# Nanobody substitutions against a bacterial GP-PDE domain protein

The target, a bacterial GP-PDE domain-containing protein: MNTQLIAHRVNTVSELNQLPLEYGIEIDIRDSKKGLILSHDPFNEGELFQEFLCNYRHKTIILNIKSERIEYEVLKLLDDFKVTNYFFLDCSFPMIIELSNSGINNIAARISEYETVDSIRKIIERISWIWLDSFHSFHFNSEIIKEISQLKLKTCLVSPELQKREEEINLYIKKMNNLNFKVDAICTKSRNFQKWQNFLDC

The starting nanobody: QVQLVESGGGLVQPGGRLRLSCAASGFTFSLYEMQWYRQSPGTERELVAAIDPDGSDIDYGDSVKGRFTISRDNAKTTVYLEMNSLKPEDTATYYCSAIFILQLYWGRGTQVTVSS

In silico complex, binder last:
């Protein structure tokens, strides 16, 4: 299993063009009067998603949905550009049900200290990814890891600096090694790519 | 041609204040995440603070949270570190760093010494 590194918040063409093609990307999508734009925060200008997709040739694209009910407009552009290696992040529960009923299961659900395996049990067949998040500290133990592995879903680990805990990356690496905790992807800031790559190469 | 030049280091008593500056040139500053790292002899460099290109996403190391503030002025192509309530363990060489995806640049460093 080759764990994929995914660059967090690649919301501009300039950033995308500098990223080597062997990496995945995570982007934030919103509606606007001009169409779909890339922006993390509300009420800001952003680059058009359509123009961004002209330059996309990278690995997995994580589509963080920041505006409710834009998913079908996103799917239309993904189809136009023949993008198939993606998943939606932060869809509302009603949208997860609606998309999956129409045959789209490229969707992530979060597991965290607050969203447990039990919390997603009834929608397992409607999703394909787990967003492995920790709001406060590394909380994955052998029992949780075993439950997750039994779901047969792809996993993306959220690096702790994305939750303002930069110093915990080394602790994560130590704990993951001790637990033999394997994931399909790690989403992290580019300044930390080498640290994660060094871990993955061992 | 790329330059990151730190200034504002020096000797200060415990509880004191310092403001570090990093003047940048030779690249499009507004595209780069800026960071401050520090290193004491015999240790690895550690992140002190990081600030996204537009200033909207800021990270701090746990040991400096609440005491240090990173900011940037994109018009002046300068990043700052405001250091308050300084402790002897803050003694280190402080490095300015810039990253755009995988393009990484380092400054030469400035010494901060906190001693009575």
């Amino acid at each position: 299993m080759n764990t994929q590194l995914i660059a967090h918040r690649v919301n501009t063409v300039s950033e995308l063009n500098q990223l080597p093609l062997e990496y995945g990307i995570e982007i934030d999508i919103r509606d606007s009067k001009k169409g779909l734009i890339l922006s993390h925060d509300p009420f800001n200008e952003g680059e058009l998603f359509q123009e961004f997709l002209c330059n996309y040739r990278h690995k997995t694209i994580i589509l963080n949905i920041k505006s409710e009910r834009i998913e079908y407009e996103v799917l239309k552009l993904l189809d136009d550009f023949k993008v198939t290696n993606y998943f939606f992040l932060d869809c509302s529960f009603p949208m997860i049900i609606e998309l999956s009923n129409s045959g789209i299961n490229n969707i992530a659900a979060r597991i965290s200290e607050y969203e447990t395996v039990d919390s997603i049990r009834k929608i397992i067949e409607r999703i394909s990814w787990i967003w492995l998040d920790s709001f406060h500290s590394f909380h994955f133990n052998s029992e949780i890891i075993k439950e997750i592995s039994q779901l047969k879903l792809k996993t993306c680990l959220v690096s702790p600096e994305l939750q303002k805990r930069e110093e915990e990356i080394n602790l994560y690496i130590k704990k993951m090694n001790n637990l033999n905790f394997k994931v399909d992807a790690i989403c992290t800031k580019s300044r930390n790519f080498q640290k994660w790559q060094n871990f993955l190469d061992c | 041609q790329v330059q990151l030049v730190e200034s504002g280091g020096g000797l200060v008593q415990p509880g004191g204040r310092l403001r570090l500056s990093c003047a940048a040139s030779g690249f499009t500053f507004s595209l780069y995440e800026m960071q401050w790292y520090r290193q004491s002899p015999g240790t690895e460099r550690e992140l002190v603070a990081a600030i996204d290109p537009d200033g909207s996403d800021i990270d701090y190391g746990d040991s400096v949270k609440g005491r240090f503030t990173i900011s940037r002025d994109n018009a002046k192509t300068t990043v700052y570190l405001e250091m308050n309530s300084l402790k002897p363990e803050d003694t280190a060489t402080y490095y300015c760093s810039a990253i755009f995806i995988l393009q990484l640049y380092w400054g030469r460093g400035t010494q901060v010494t906190v001693s009575s």

The site spans the target's His8, Arg9, Ser14 to Tyr23, His40 and Asp41, together with stretches from Glu161 to Glu167 and Lys189 to Phe193. Numbering is sequential along each chain, without an antibody scheme.

All structures and outcomes here are computed, and none has been tested experimentally. Each variant is built on and compared with the reference, the best design so far. Initially that is the starting nanobody, which has no reliable modelled placement on the target.

## A50M + S56E

Neither CDR2 residue has a known partner yet. What happens when the binder's Ala50 grows to methionine and Ser56 becomes acidic?

Prediction: The modelled interaction gets weaker. The placement remains uncertain, so contacts cannot explain the result.

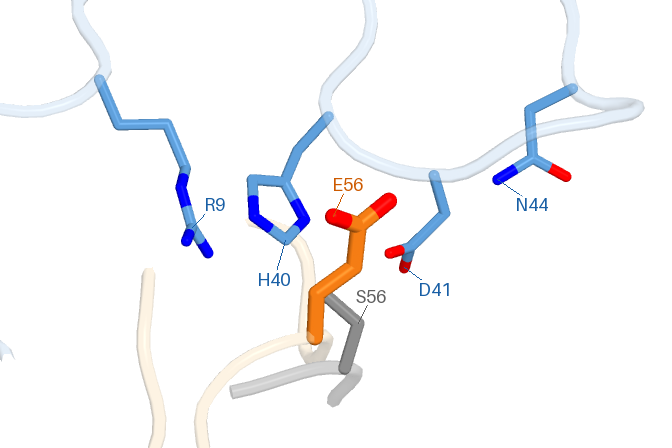
S56E near target Arg9, His40 and Asp41, with the old side chain gray, the new one orange and target residues blue. Here and below, any dashes link polar atoms that lie close in one sampled model; the description keeps to bonds found in a majority of the models.

## D59K + I99T

What follows from reversing the charge of Asp59 in CDR2 and making Ile99 in CDR3 polar, neither having established contacts?

Prediction: The predicted effect is negative. Again there is no dependable structure to interpret.

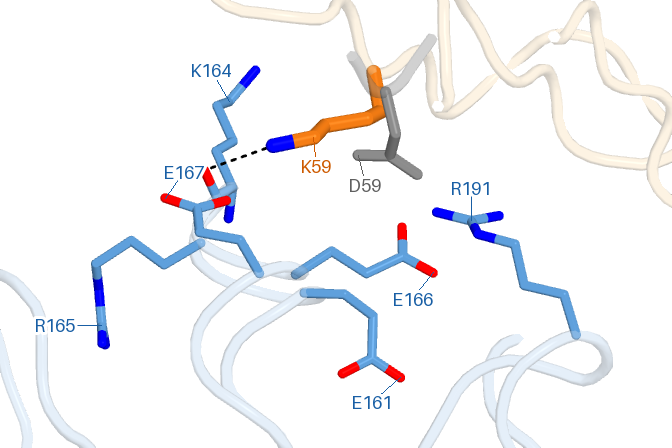
D59K with target Lys164, Glu166 and Arg191.

## Y32F + F100T + I101V + L104V

Tyr32 in CDR1 loses its hydroxyl, while Phe100, Ile101 and Leu104 in CDR3 shrink. None has a defined partner. How does this variant fare?

Prediction: The modelled interface improves greatly, and this becomes the reference. The binder now sits in a credible position, with Val101 against the target's Pro20, Tyr23, Ser190 and Phe193. Thr100 grazes target Gln18 and Ser190, Phe32 grazes Gln18, and Val104 makes no lasting contact. A smaller CDR3 may fit this largely nonpolar patch better, though no substitution can be credited alone.

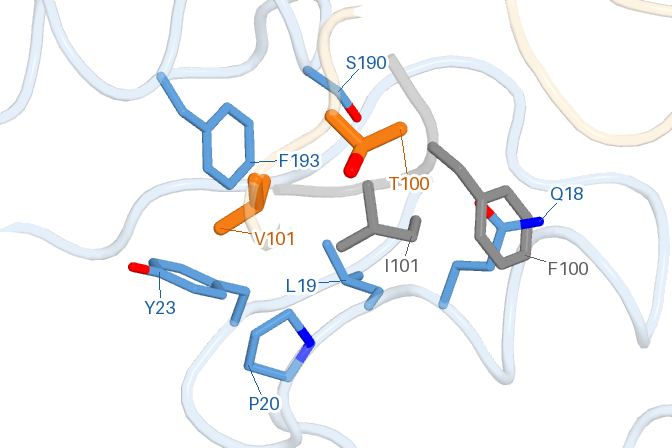
I101V and F100T with target Gln18, Pro20, Tyr23, Ser190 and Phe193.

## E33L + I58L

Glu33 in CDR1 lies against the target's Arg191 and forms a salt bridge with it. The backbone of Ile58 in CDR2 hydrogen-bonds to target Lys164. What does leucine do at both positions?

Prediction: The modelled interaction gets much weaker, and the binder loses its defined position. Leucine cannot replace the charge pairing with Arg191, a likely cause, although altered branching at 58 may also matter.

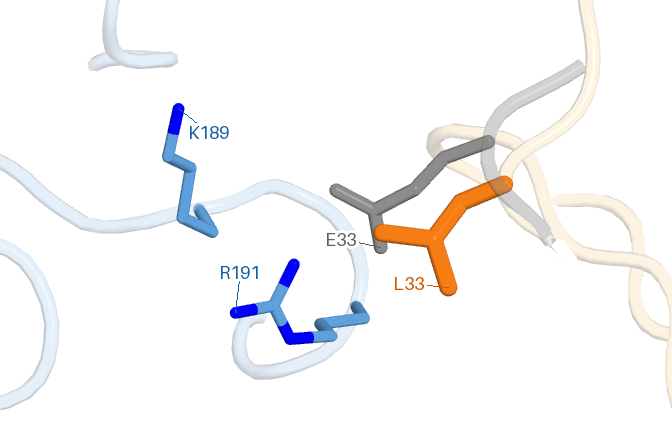
E33L with target Lys189 and Arg191.

## L31S + A50D

Leu31 in CDR1 makes a backbone hydrogen bond to the target's Gln18, and Ala50 rests against target Arg191. How do serine and aspartate compare?

Prediction: The predicted effect is strongly negative, with no reliable placement left. An acid near arginine looks attractive, but Asp50 may lack room or crowd the binder's own Glu33. The part played by Ser31 is unresolved.

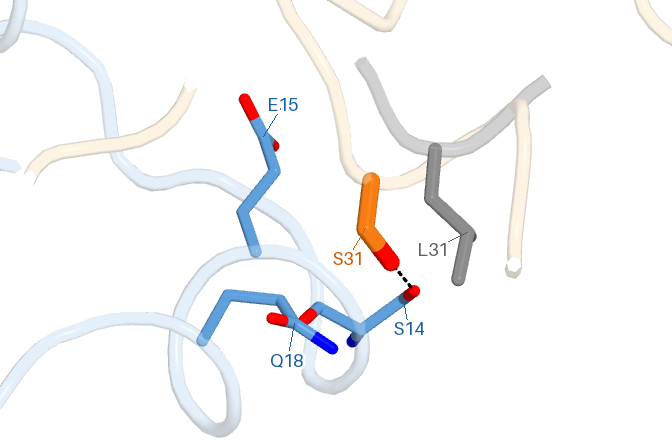
L31S with target Ser14, Glu15 and Gln18.

## L31N + I99V + V101I + L102H

Leu31 bonds to the target's Gln18. In CDR3, Ile99 leans on target Arg191, Val101 on the patch around Pro20 and Phe193, and Leu102 on Pro20. What comes of changing them together?

Prediction: The modelled interface deteriorates sharply and can no longer be resolved. Restoring isoleucine at 101 may overfill the patch, while Val99 offers less surface and His102 is more polar. Their effects cannot be separated.

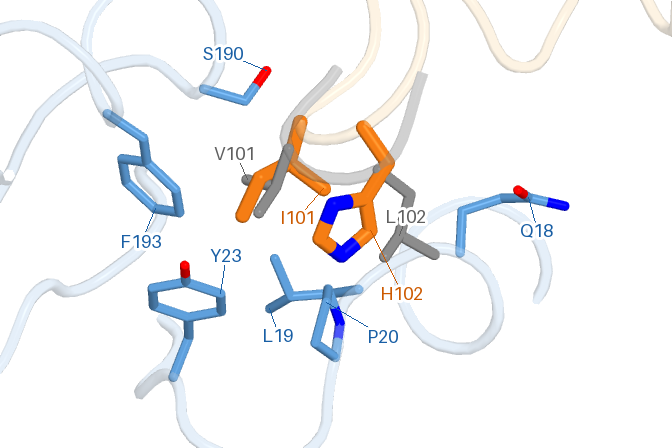
V101I and L102H with target Pro20, Tyr23 and Phe193.

## D57N + I58L

Asp57 in CDR2 lies against the target's Arg9 and forms salt bridges with Arg9, Lys164 and Lys189. Ile58 bonds to Lys164 through its backbone. What is the effect of two substitutions that roughly preserve size?

Prediction: The modelled interaction becomes far weaker, leaving the placement uncertain. Asparagine lacks the charge that suits this basic cluster. However, I58L appears in both this loss and the one with E33L, so it could contribute to each.

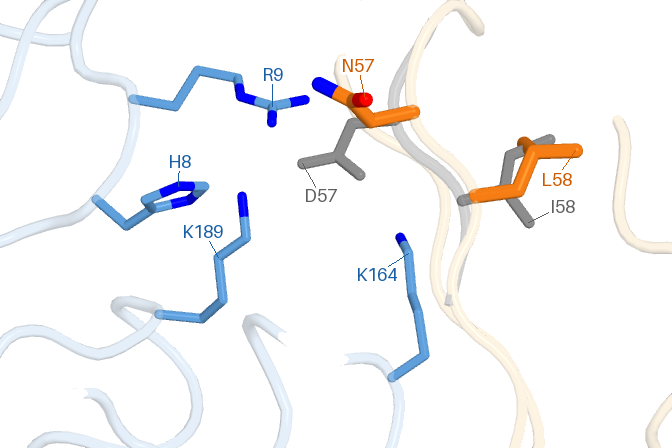
D57N and I58L with target His8, Arg9, Lys164 and Lys189.

## L31S + A50N + D57E + I99E

Leu31 bonds to the target's Gln18, Ala50 and Ile99 touch its Arg191, and Asp57 engages its basic cluster. What if Asp57 lengthens and the others turn polar or charged?

Prediction: The effect is predicted to be strongly negative, and no clear binding position emerges. Glu57 keeps the charge but may reach too far, while Asn50 and Glu99 replace nonpolar surface beside Arg191. Any of these changes could be responsible.

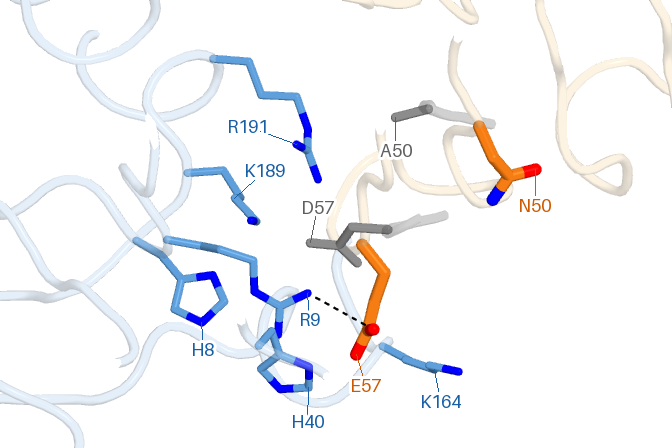
D57E and A50N with target Arg9, Lys164, Lys189 and Arg191.

## L31I + E33Q + D57S + T100N

Glu33 and Asp57 form salt bridges to the target, Leu31 bonds to its Gln18, and Thr100 brushes its Gln18 and Ser190. How does the binder respond to neutral replacements throughout?

Prediction: The modelled interface deteriorates severely, losing its settled arrangement. Removing both acids from a positively charged surface is the likeliest explanation, since glutamine and serine can hydrogen-bond but cannot balance charge.

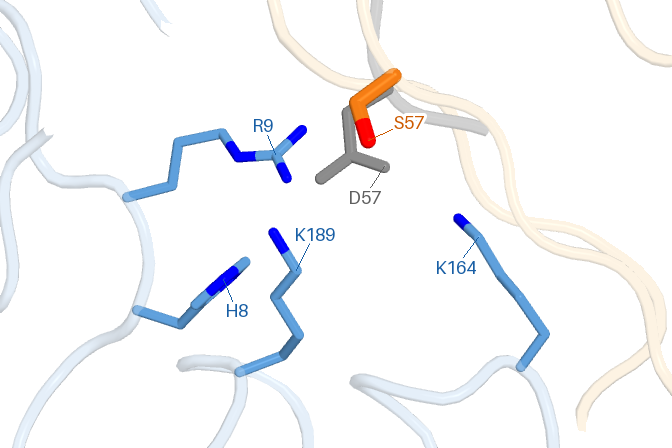
D57S with target Arg9, Lys164 and Lys189.

## L31G + Q103D

Leu31 holds the target's Gln18 through its backbone, whereas Gln103 in CDR3 has no persistent partner. What do glycine and aspartate bring?

Prediction: The modelled interaction gets much stronger, making this the reference. Gly31 only skims target Ser14, Glu15 and Gln18, and Asp103 has no stable contact, but the binder's Phe32 now settles against Gln18. Glycine may let CDR1 adjust in a way the other residues tried at 31 do not. The contacts alone hardly explain so large a gain, and Asp103 may share in it.

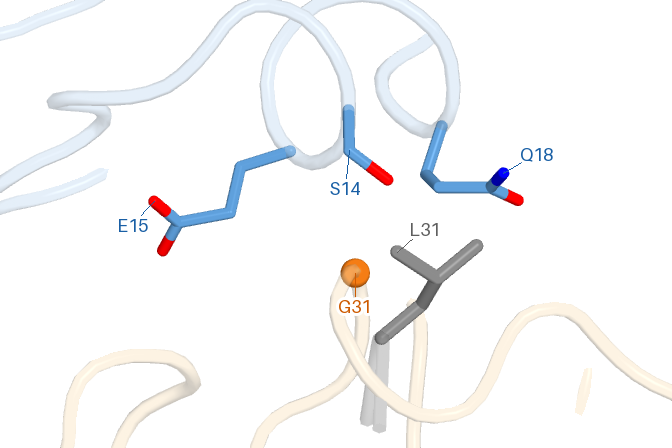
L31G with target Ser14, Glu15 and Gln18.

## D59P + L102E

Asp59 forms salt bridges with the target's Lys164 and Arg191, although it also lies near the like-charged Glu166. Leu102 covers target Pro20. What happens with proline at 59 and glutamate at 102?

Prediction: The predicted effect is strongly negative. Pro59 makes only slight contact with Arg191, while Glu102 still lies on Pro20. The binder's Ser56 gains a backbone hydrogen bond to target Arg9, but Asp57 loses its salt bridge to Arg9 and Ile58 its bond to Lys164. Proline probably disturbs the neighbouring backbone as well as removing a useful charge.

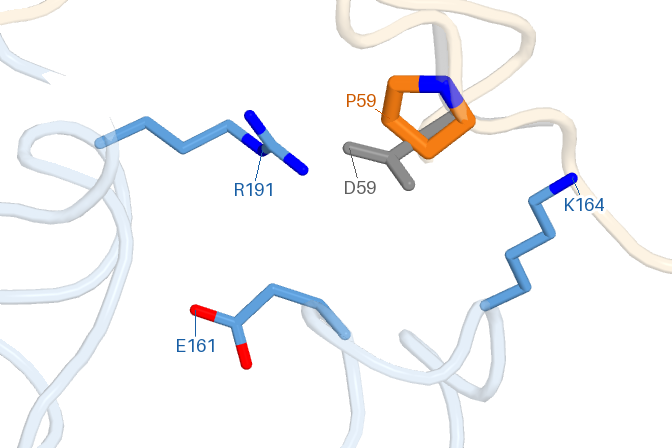
D59P with target Glu161, Lys164 and Arg191.

## D59K + I99E

Asp59 pairs with the target's Lys164 and Arg191 near Glu166, and Ile99 rests on Arg191. What results from making 59 basic and 99 acidic?

Prediction: The modelled interface deteriorates greatly, and the binder's position becomes unreliable. Lys59 could pair with Glu166, but repulsion from Lys164 and Arg191 probably outweighs that. Glu99 may also be a poor substitute for nonpolar packing.

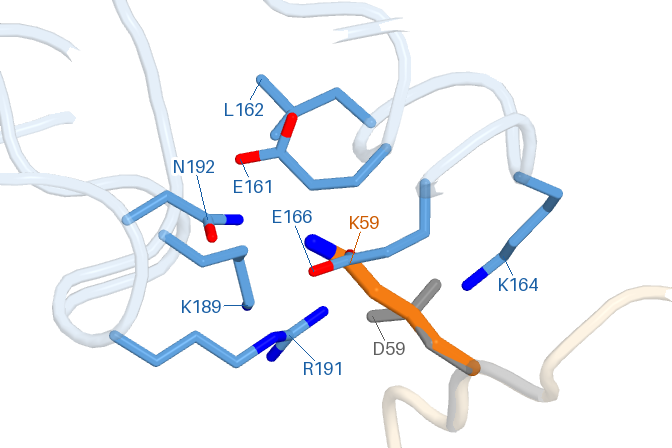
D59K with target Lys164, Glu166 and Arg191.

## S56E + D59S

Ser56 lightly touches the target's Arg9 and Asp41, while Asp59 pairs with its Lys164 and Arg191. How does moving the negative charge from 59 to 56 work out?

Prediction: The modelled interaction gets weaker. Ser59 hydrogen-bonds to Arg191 but gives up the salt bridges, and Glu56 sits close to the like-charged Asp41. Where an acid sits seems to matter, since net charge is unchanged.

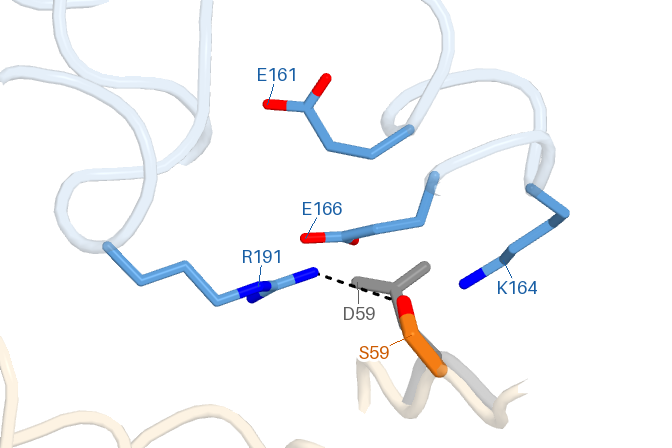
D59S with target Lys164, Glu166 and Arg191.

## S30V + I99F

Ser30 in CDR1 has no regular partner, and Ile99 lies on the target's Arg191. What do valine and phenylalanine do here?

Prediction: The predicted effect is positive, and this variant becomes the reference. Phe99 covers target Ser190 as well as Arg191, and Val30 grazes Ser14. Elsewhere, Ser56 gains a backbone hydrogen bond to target Arg9, Asp57 a hydrogen bond to His8, and Asp59 packing against Arg191. Phe32 loses its packing on target Gln18, as does Val101 on Tyr23. A broad aromatic face plausibly suits arginine's flat end, although Val30 may contribute.

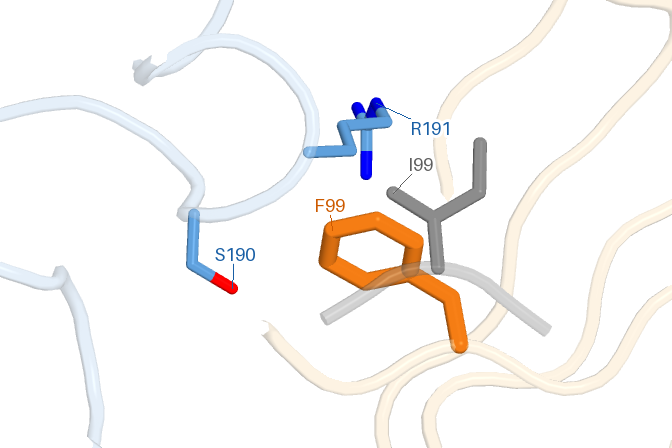
I99F with target Ser190 and Arg191.

## F32V + P53F

Phe32 now just brushes the target's Gln18, and Pro53 in CDR2 sits against target Glu15. What follows from shrinking the first and enlarging the second?

Prediction: The modelled interaction weakens drastically, with no trustworthy placement. Phe53 may be too bulky or relax a turn that proline holds. Phe32 could also support the binder's own loops despite its slight target contact.

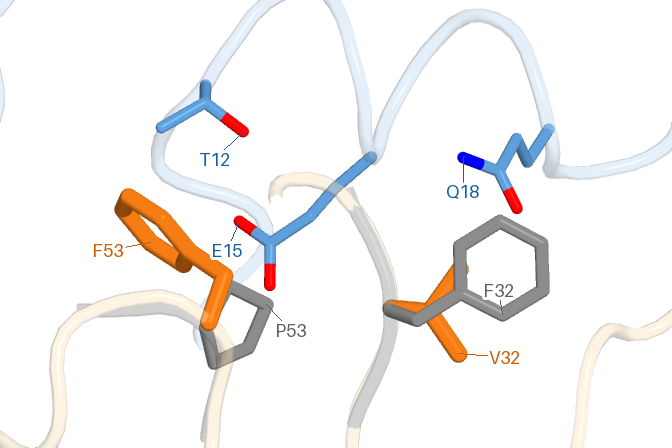
P53F and F32V with target Thr12, Glu15 and Gln18.

## D57G + I58V + F99Y + T100Y

Asp57 engages the target's His8 and basic cluster, and Ile58 its Lys164. Phe99 covers target Ser190 and Arg191, while Thr100 now packs against and hydrogen-bonds to Gln18. What happens with smaller CDR2 residues and two tyrosines in CDR3?

Prediction: The modelled interface deteriorates greatly as the binder shifts. Tyr99 hydrogen-bonds to target Ser190 and stays on Arg191. Tyr100 bonds to target Ser14 and the Glu15 backbone, packing on Glu15 and Gln18. Framework residues Tyr37 and Glu44 gain bonds to target Glu166 and Asn170, respectively.

However, Gly57 and Val58 lose steady contact, Glu33 leaves target Arg191, Pro53 leaves Glu15, and the binder's Lys65 approaches the like-charged Lys164. The new hydrogen bonds apparently cannot make up for the lost charge pairing.

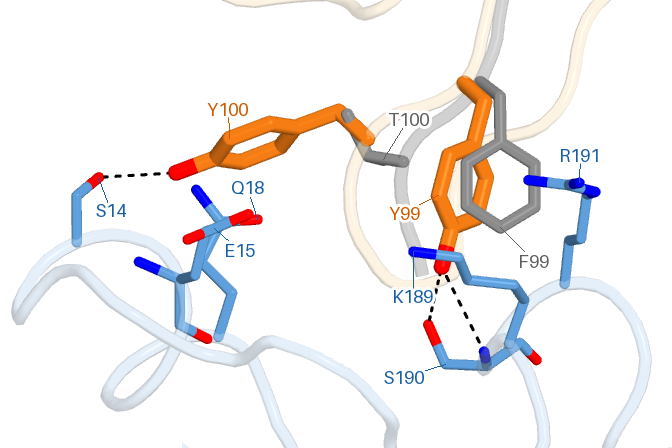
F99Y and T100Y with target Ser14, Glu15, Gln18, Ser190 and Arg191.

## What this target wants from a binder

The best design overall is the S30V + I99F variant, whose confidently modelled interface is a large improvement on the start. It carries S30V + L31G + Y32F + I99F + F100T + I101V + Q103D + L104V.

Its sequence: QVQLVESGGGLVQPGGRLRLSCAASGFTFVGFEMQWYRQSPGTERELVAAIDPDGSDIDYGDSVKGRFTISRDNAKTTVYLEMNSLKPEDTATYYCSAFTVLDVYWGRGTQVTVSS

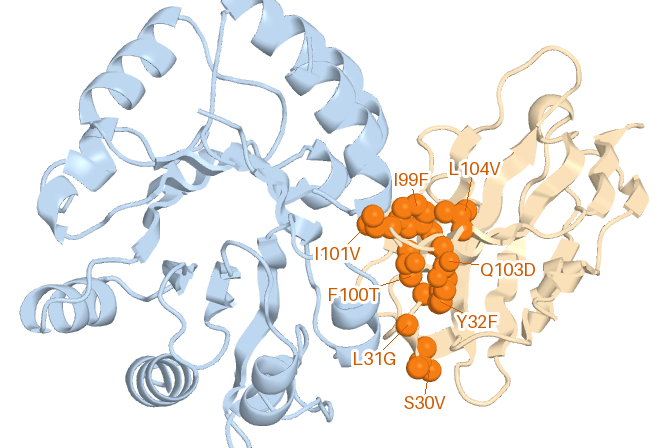
The whole final complex, with the target pale blue, the binder pale orange and side chains that differ from the start as orange spheres.

The predictions favor acids facing the target's basic residues: Glu33 at Arg191, Asp52 at Lys189, Asp57 among Arg9, Lys164 and Lys189, and Asp59 between Lys164 and Arg191. Ser56 and the Ile58 backbone add hydrogen bonds. In the framework, Leu47 packs on target Arg191 and Lys65 pairs with Glu167, although Asp62 lies near that same acid.

In CDR3, they favor aromatic Phe99 over target Ser190 and Arg191, small polar Thr100 at Gln18, compact Val101 on Pro20 and Phe193, and Leu102 on Gln18 and Pro20. Nearby, they favor flexible Gly31, aromatic Phe32, small Ala50, and Pro53 against target Glu15.

They disfavor removing the charges at 33, 57 and 59, putting an acid at 50, 56 or 99, replacing Ile58, and adding bulk at 53, 100 or 101. Because every variant combines substitutions, each positional preference remains an inference.